Researcher: The target is an archaeal prefoldin subunit beta. The site combines an exposed strand edge, greasy side chains and charged helices, so a binder has to satisfy backbone hydrogen bonds and cover nonpolar surface without burying unpaired charges.

The target sequence: MSSENNLNIEELQLIEQNLQNLLLQKQNFQTQLLENEKAMEELKPGSVVYKIVGNLMIKSDAEDIKKDLKSKDEMLNIRIKNIEKQEEILKEKAMKKQSNVLSQISKERSKK

The starting binder, 67 residues: SADEIIAELRERVRELAERMKERLGPNTQVFIKSPAEIEAMQREDPERAIRYLRSAVEILERELREQ

Predicted starting complex, target first:
Amino acid sequence: MSSENNLNIEELQLIEQNLQNLLLQKQNFQTQLLENEKAMEELKPGSVVYKIVGNLMIKSDAEDIKKDLKSKDEMLNIRIKNIEKQEEILKEKAMKKQSNVLSQISKERSKK
Amino acid sequence: SADEIIAELRERVRELAERMKERLGPNTQVFIKSPAEIEAMQREDPERAIRYLRSAVEILERELREQ
């Protein structure tokens, strides 16, 4: 195994670790999305809402909370899309490195 | 461990939030960070998650005493 192949294999292991971390983050954001959407469904016109801000509990109305939840929904969707883009970049990088390793192994076997 | 402390605090916050809703009526909602938000906070900085949850407990207990 050449030293370039060893570096590529080590980089493949790091890419897999990064992909696992991105998956966990994406799953958490997807769960936050579901919780956020459920909260919007449960919020009725005329609901009295208490919100914790810093060390205070503040009375708010349903319309203000809906704006906050909608803004959070938009942010979560953007974060999920960014993670998916990062996943695609890492998967393409992994495929290229895997192809290089396989090509080097084939060349070494031909020299026998 | 920090994970055990956070689990206990999350349960306490849930209990206190339910008591707030019972006292103030069925149209009352108490908005705090969701379970998934706390899990993300815990993963990044468990001491910060503990401080947030302890503050939430203190705030809810104070409001229940004054109600």

Modeller: Every structure and outcome here is computed, and none is measured. The starting binder has three helices and a short strand that pairs with the target's strand from V48 to I52. Each design is compared with the parent sequence, meaning the best so far.

Researcher: After A to L at position 36 and E to S at position 37, does binding go down?

Modeller: Yes, predicted binding falls sharply, and no reliable pose emerges. In the parent's second helix, A36 sits against target T31 and Q32, its backbone hydrogen-bonding to N28 and E35, while binder E37 forms a salt bridge with target K72. Leucine may crowd that spot and serine has no charge, so either could be responsible.

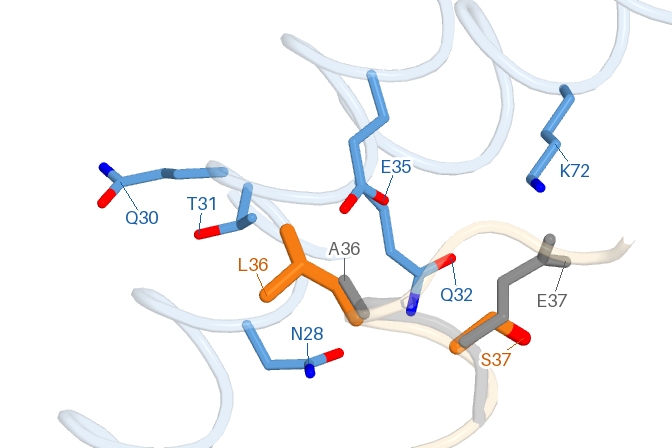
A to L at position 36 and E to S at position 37, overlaid on the parent's pose near target T31, Q32, E35 and K72, with old side chains gray, new ones orange and target residues blue. Here and below, any dashes link polar atoms that lie close in one sampled model; the text counts only contacts that most of the models share.

Researcher: What would you expect from P to D at position 35 with E to D at position 63?

Modeller: Expect weaker binding. Binder position 35 only grazes target E35 either way, though aspartate puts like charges close together. In the third helix, E63 rests on target M57, which the shorter aspartate hardly reaches. Binder I59 also loses target I52.

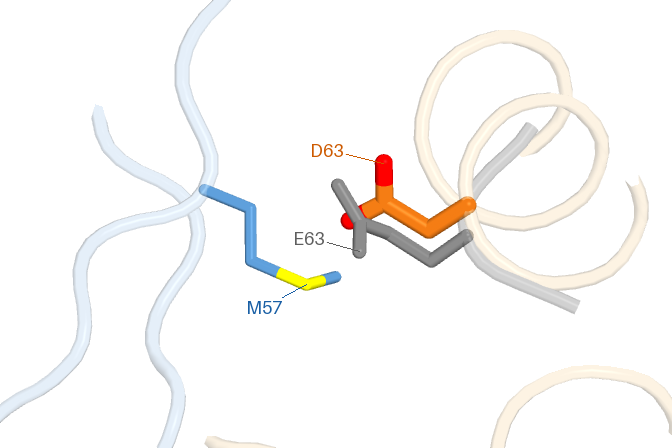
E to D at position 63, beside target M57.

Researcher: Do M to I at position 20 and F to N at position 31 make the binder stickier?

Modeller: No, it is predicted to be far less sticky. In the binder's strand, F31 lies against target A39, V49, I65 and L69. Asparagine keeps the backbone pairing but trades that patch for target K51. In the first helix, isoleucine gives up most of M20's contact with target M57. Both losses may contribute.

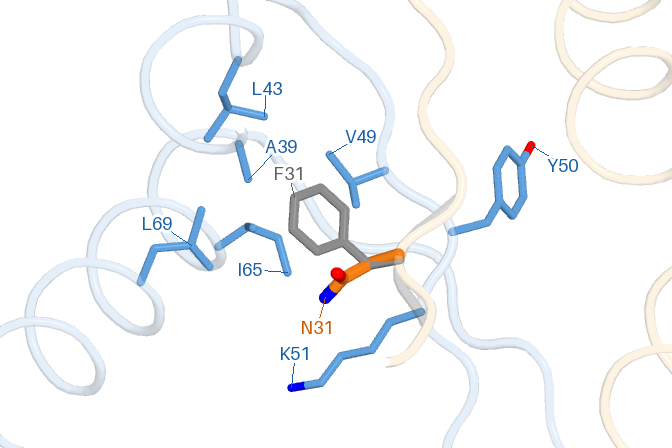
F to N at position 31, among target A39, V49, K51, I65 and L69.

Researcher: Is the target bound less tightly after E to S at position 37 and R to L at position 62?

Modeller: Yes, much less tightly in the prediction, with no dependable pose. Serine again cannot make the salt bridge to target K72, and leucine cannot replace the hydrogen bond from binder R62 to the backbone of target N55. Two poor designs now share S37, which casts suspicion on it without isolating it.

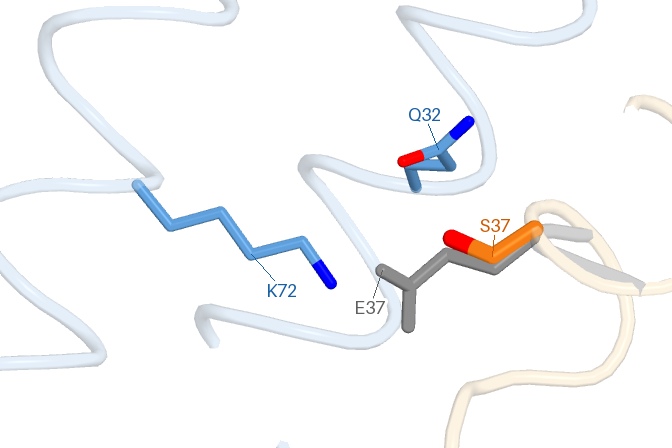
E to S at position 37, overlaid on the parent's pose near target Q32 and K72.

Researcher: Say whether A to L at position 56 with R to H at position 62 hurts or helps.

Modeller: Neither, as modelled, so the parent stays. In the third helix, leucine reaches target I52, which alanine only brushes, but histidine finds no lasting contact. Binder F31 also loses a backbone bond to target I52, and binder I59 loses target M57. Gain and losses may cancel.

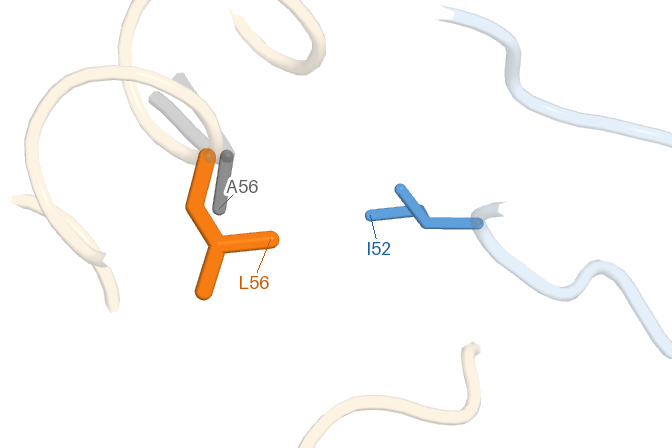
A to L at position 56, beside target I52.

Researcher: Do A to D at position 36 and E to A at position 39 enhance affinity?

Modeller: No, predicted affinity is greatly diminished, and the pose is uncertain. Binder E39 has only a glancing contact with target N28 to lose. Aspartate at 36 seems the likelier cause, since it would push a negative charge into a close fit beside target E35.

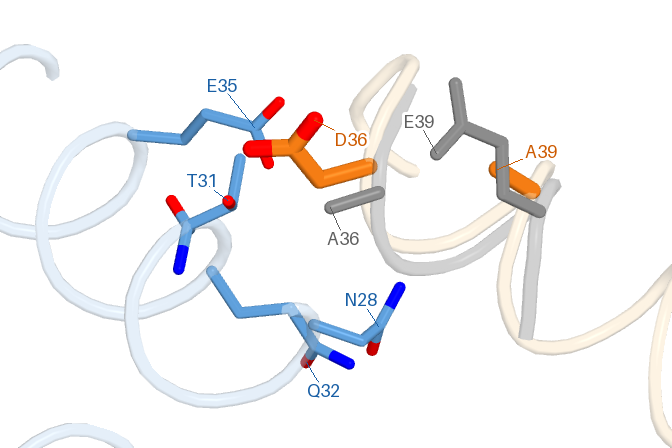
A to D at position 36 and E to A at position 39, overlaid on the parent's pose near target N28, T31, Q32 and E35.

Researcher: After F to D at position 31 and E to K at position 39, does binding go down?

Modeller: No, predicted binding stays about level, and the parent is kept. Aspartate leaves the greasy patch for target K51 and keeps only the backbone pairing with target Y50. Binder I32 loses target I52, and K39 scarcely meets target N28. The contacts don't explain why these losses are tolerated.

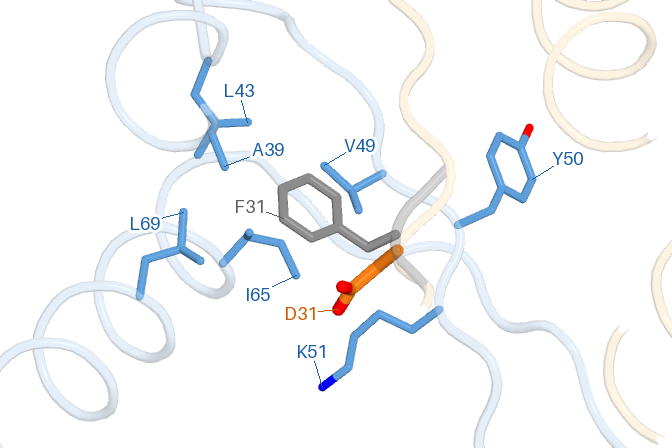
F to D at position 31, among target V49, Y50, K51, I65 and L69.

Researcher: What would you expect from F to Y at position 31 with A to Q at position 40?

Modeller: Expect stronger binding, and this becomes the parent sequence. Tyrosine keeps the strand pairing, lies against target K51, I65 and L69, and adds a hydrogen bond to K72. In the second helix, A40 hardly reaches the target, whereas glutamine rests on its F29 and hydrogen-bonds to its Q32. Binder E37 stops packing against target K72. Both new side chains suit a surface of mixed polarity, so either may supply the gain.

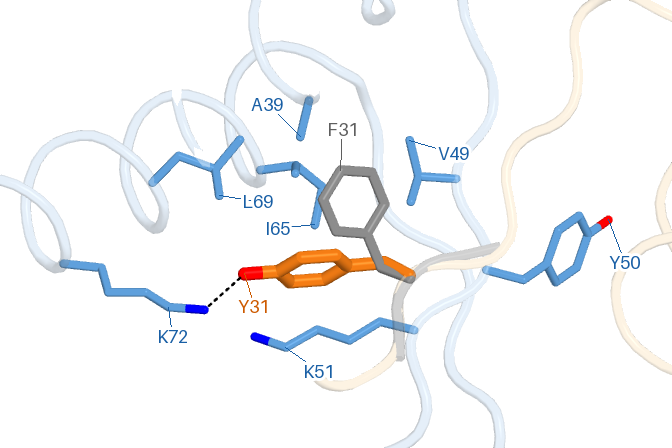
F to Y at position 31, among target K51, I65, L69 and K72.

Researcher: Do M to A at position 20 and I to F at position 59 make the binder stickier?

Modeller: No, less sticky by prediction. Alanine loses target M57. Binder I59 touches target I52, N55, L56 and M57, but phenylalanine keeps only M57. Binder P26 and Q29 gain hydrogen bonds around target E42 and K44, while Y31 loses its bonds to target I52 and K72. The ring may be shifting the binder.

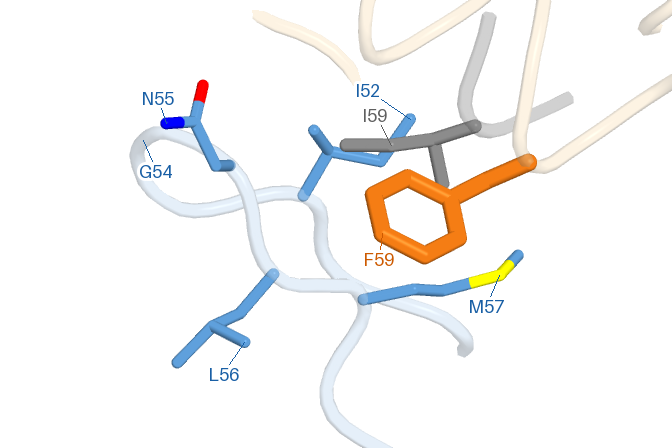
I to F at position 59, near target I52, N55, L56 and M57.

Researcher: Is the target bound less tightly after Y to E at position 31 and P to G at position 35?

Modeller: Yes, the modelled binding is far looser. Glutamate retains target Y50 and K51 but loses I65, L69 and the bonds to I52 and K72. Binder I32 also leaves target I52. Glycine, like proline, only skims target E35, but may loosen the start of the second helix. Aspartate at 31 is tolerated in the earlier parent, so losing the ring may not be the whole explanation.

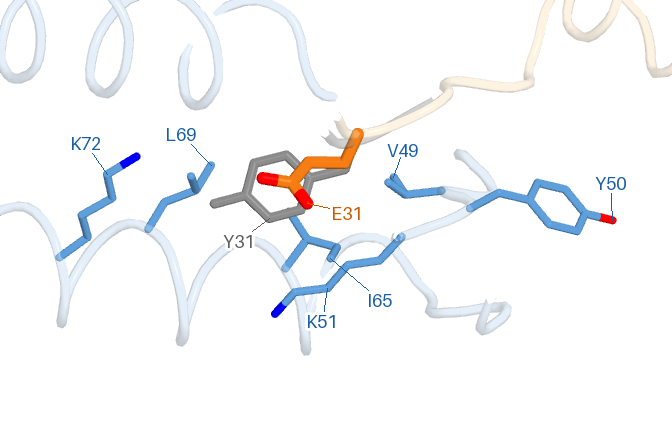
Y to E at position 31, among target K51, I65, L69 and K72.

Researcher: Say whether A to Y at position 36 with I to H at position 59 hurts or helps.

Modeller: It hurts predicted binding badly, leaving no trustworthy pose. Tyrosine probably needs more room than alanine has against target T31 and Q32, and histidine brings a polar ring to the largely greasy surface around target L56 and M57.

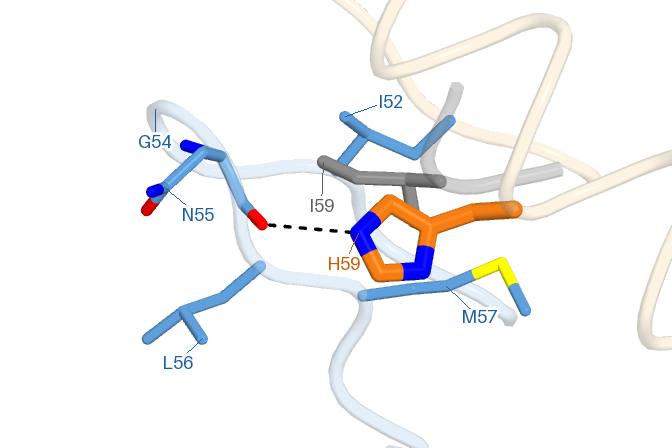
I to H at position 59, overlaid on the parent's pose near target I52, N55, L56 and M57.

Researcher: Do I to V at position 32 and Q to E at position 40 enhance affinity?

Modeller: No, computed affinity is comparable, so neither is carried forward. Valine, in the loop after the binder's strand, still touches target I52. Glutamate keeps target F29 and Q32 and adds a salt bridge with R79. Such a bridge may gain little because both charges already interact well with water.

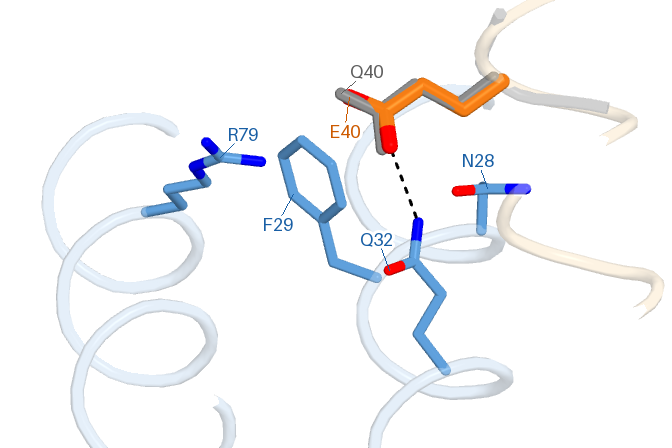
Q to E at position 40, near target F29, Q32 and R79.

Researcher: After L to V at position 24 and A to L at position 36, does binding go down?

Modeller: Yes, steeply in the prediction, with no credible pose. Valine shortens a first-helix side chain that rests on target Y50. Every replacement of binder A36 so far is larger and accompanies a lost pose, which suggests crowding against the target's helix.

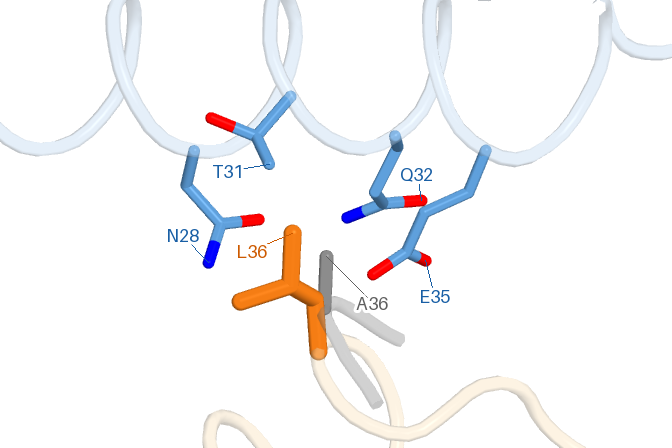
A to L at position 36, near target N28, T31, Q32 and E35.

Researcher: What would you expect from Q to V at position 29 with I to A at position 59?

Modeller: Expect stronger binding, making this the parent sequence. Valine, which favors strands, keeps glutamine's backbone bonds to target V48 and Y50 and its contact with V49, and adds L43. Alanine retains only target N55 and L56, but binder M20, S55 and A56 gain contacts with target Y50, N55 and I52, respectively. The smaller residue may let the helices settle closer, though the two changes can't be separated.

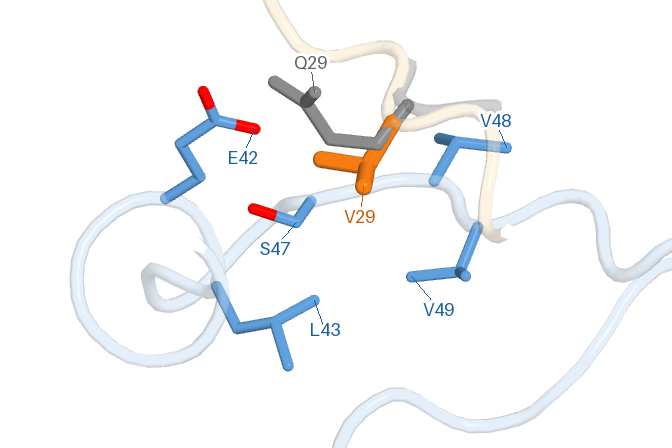
Q to V at position 29, near target L43, V48 and V49.

Researcher: Do M to L at position 20 and L to V at position 24 make the binder stickier?

Modeller: No, it is predicted to be about equally sticky, and the parent stands. Leucine still covers target Y50 and M57, and valine still reaches Y50. Binder R62 and E63 pick up target L56 and Y50. Tolerance of V24 here points further toward L36 as the trouble in their earlier pairing.

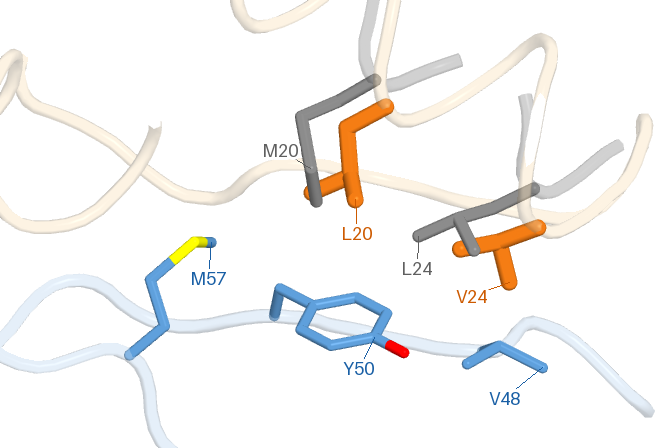
M to L at position 20 and L to V at position 24, near target Y50 and M57.

Researcher: Is the target bound less tightly after N to R at position 27 and V to G at position 29?

Modeller: Yes, less tightly as modelled. Arginine, in the loop before the binder's strand, keeps the backbone bond to target V48. Glycine also stays paired but loses target L43 and V49, and its flexibility may weaken the strand. A new contact between binder V30 and target M57 evidently doesn't compensate.

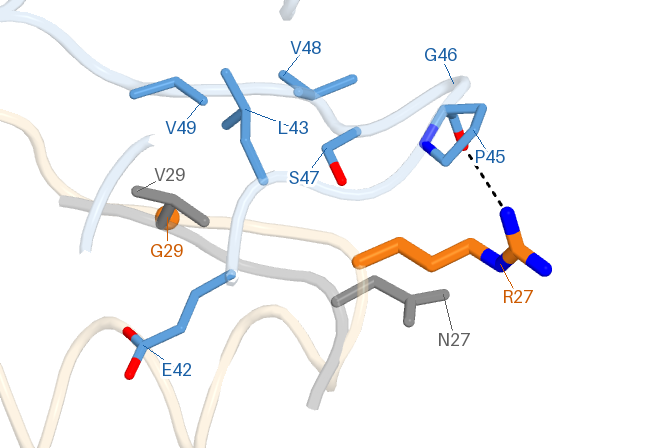
V to G at position 29 and N to R at position 27, near target L43, V48 and V49.

Researcher: Which design is best overall?

Modeller: The one carrying Q to V at position 29, F to Y at position 31, A to Q at position 40 and I to A at position 59. It is predicted to bind far better than the start, with a confidently modelled interface.

Its sequence: SADEIIAELRERVRELAERMKERLGPNTVVYIKSPAEIEQMQREDPERAIRYLRSAVEALERELREQ

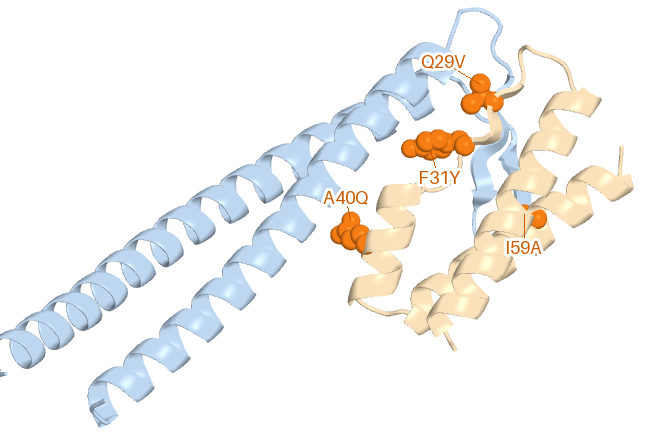
The final complex, with the target pale blue, the binder pale orange and side chains that differ from the start as orange spheres.

Researcher: What does this target want from a binder?

Modeller: The predictions favor backbone pairing from binder positions 27, 29 and 31 to target V48, Y50 and I52. They favor valine at 29 against target L43 and V49, and tyrosine at 31 to cover I65 and L69 and bond to K72. Binder positions 20 and 24 suit medium nonpolar side chains over target Y50 and M57. The second helix does best with alanine at 36, glutamate at 37 for target K72, and glutamine or glutamate at 40 for target Q32. The third does best with alanine at 59 and a side chain at 63 long enough to reach target M57.

Since all changes come in pairs, these preferences are inferences. The predictions argue against anything larger than alanine at 36, serine at 37, rings at 59 and glycine at 29.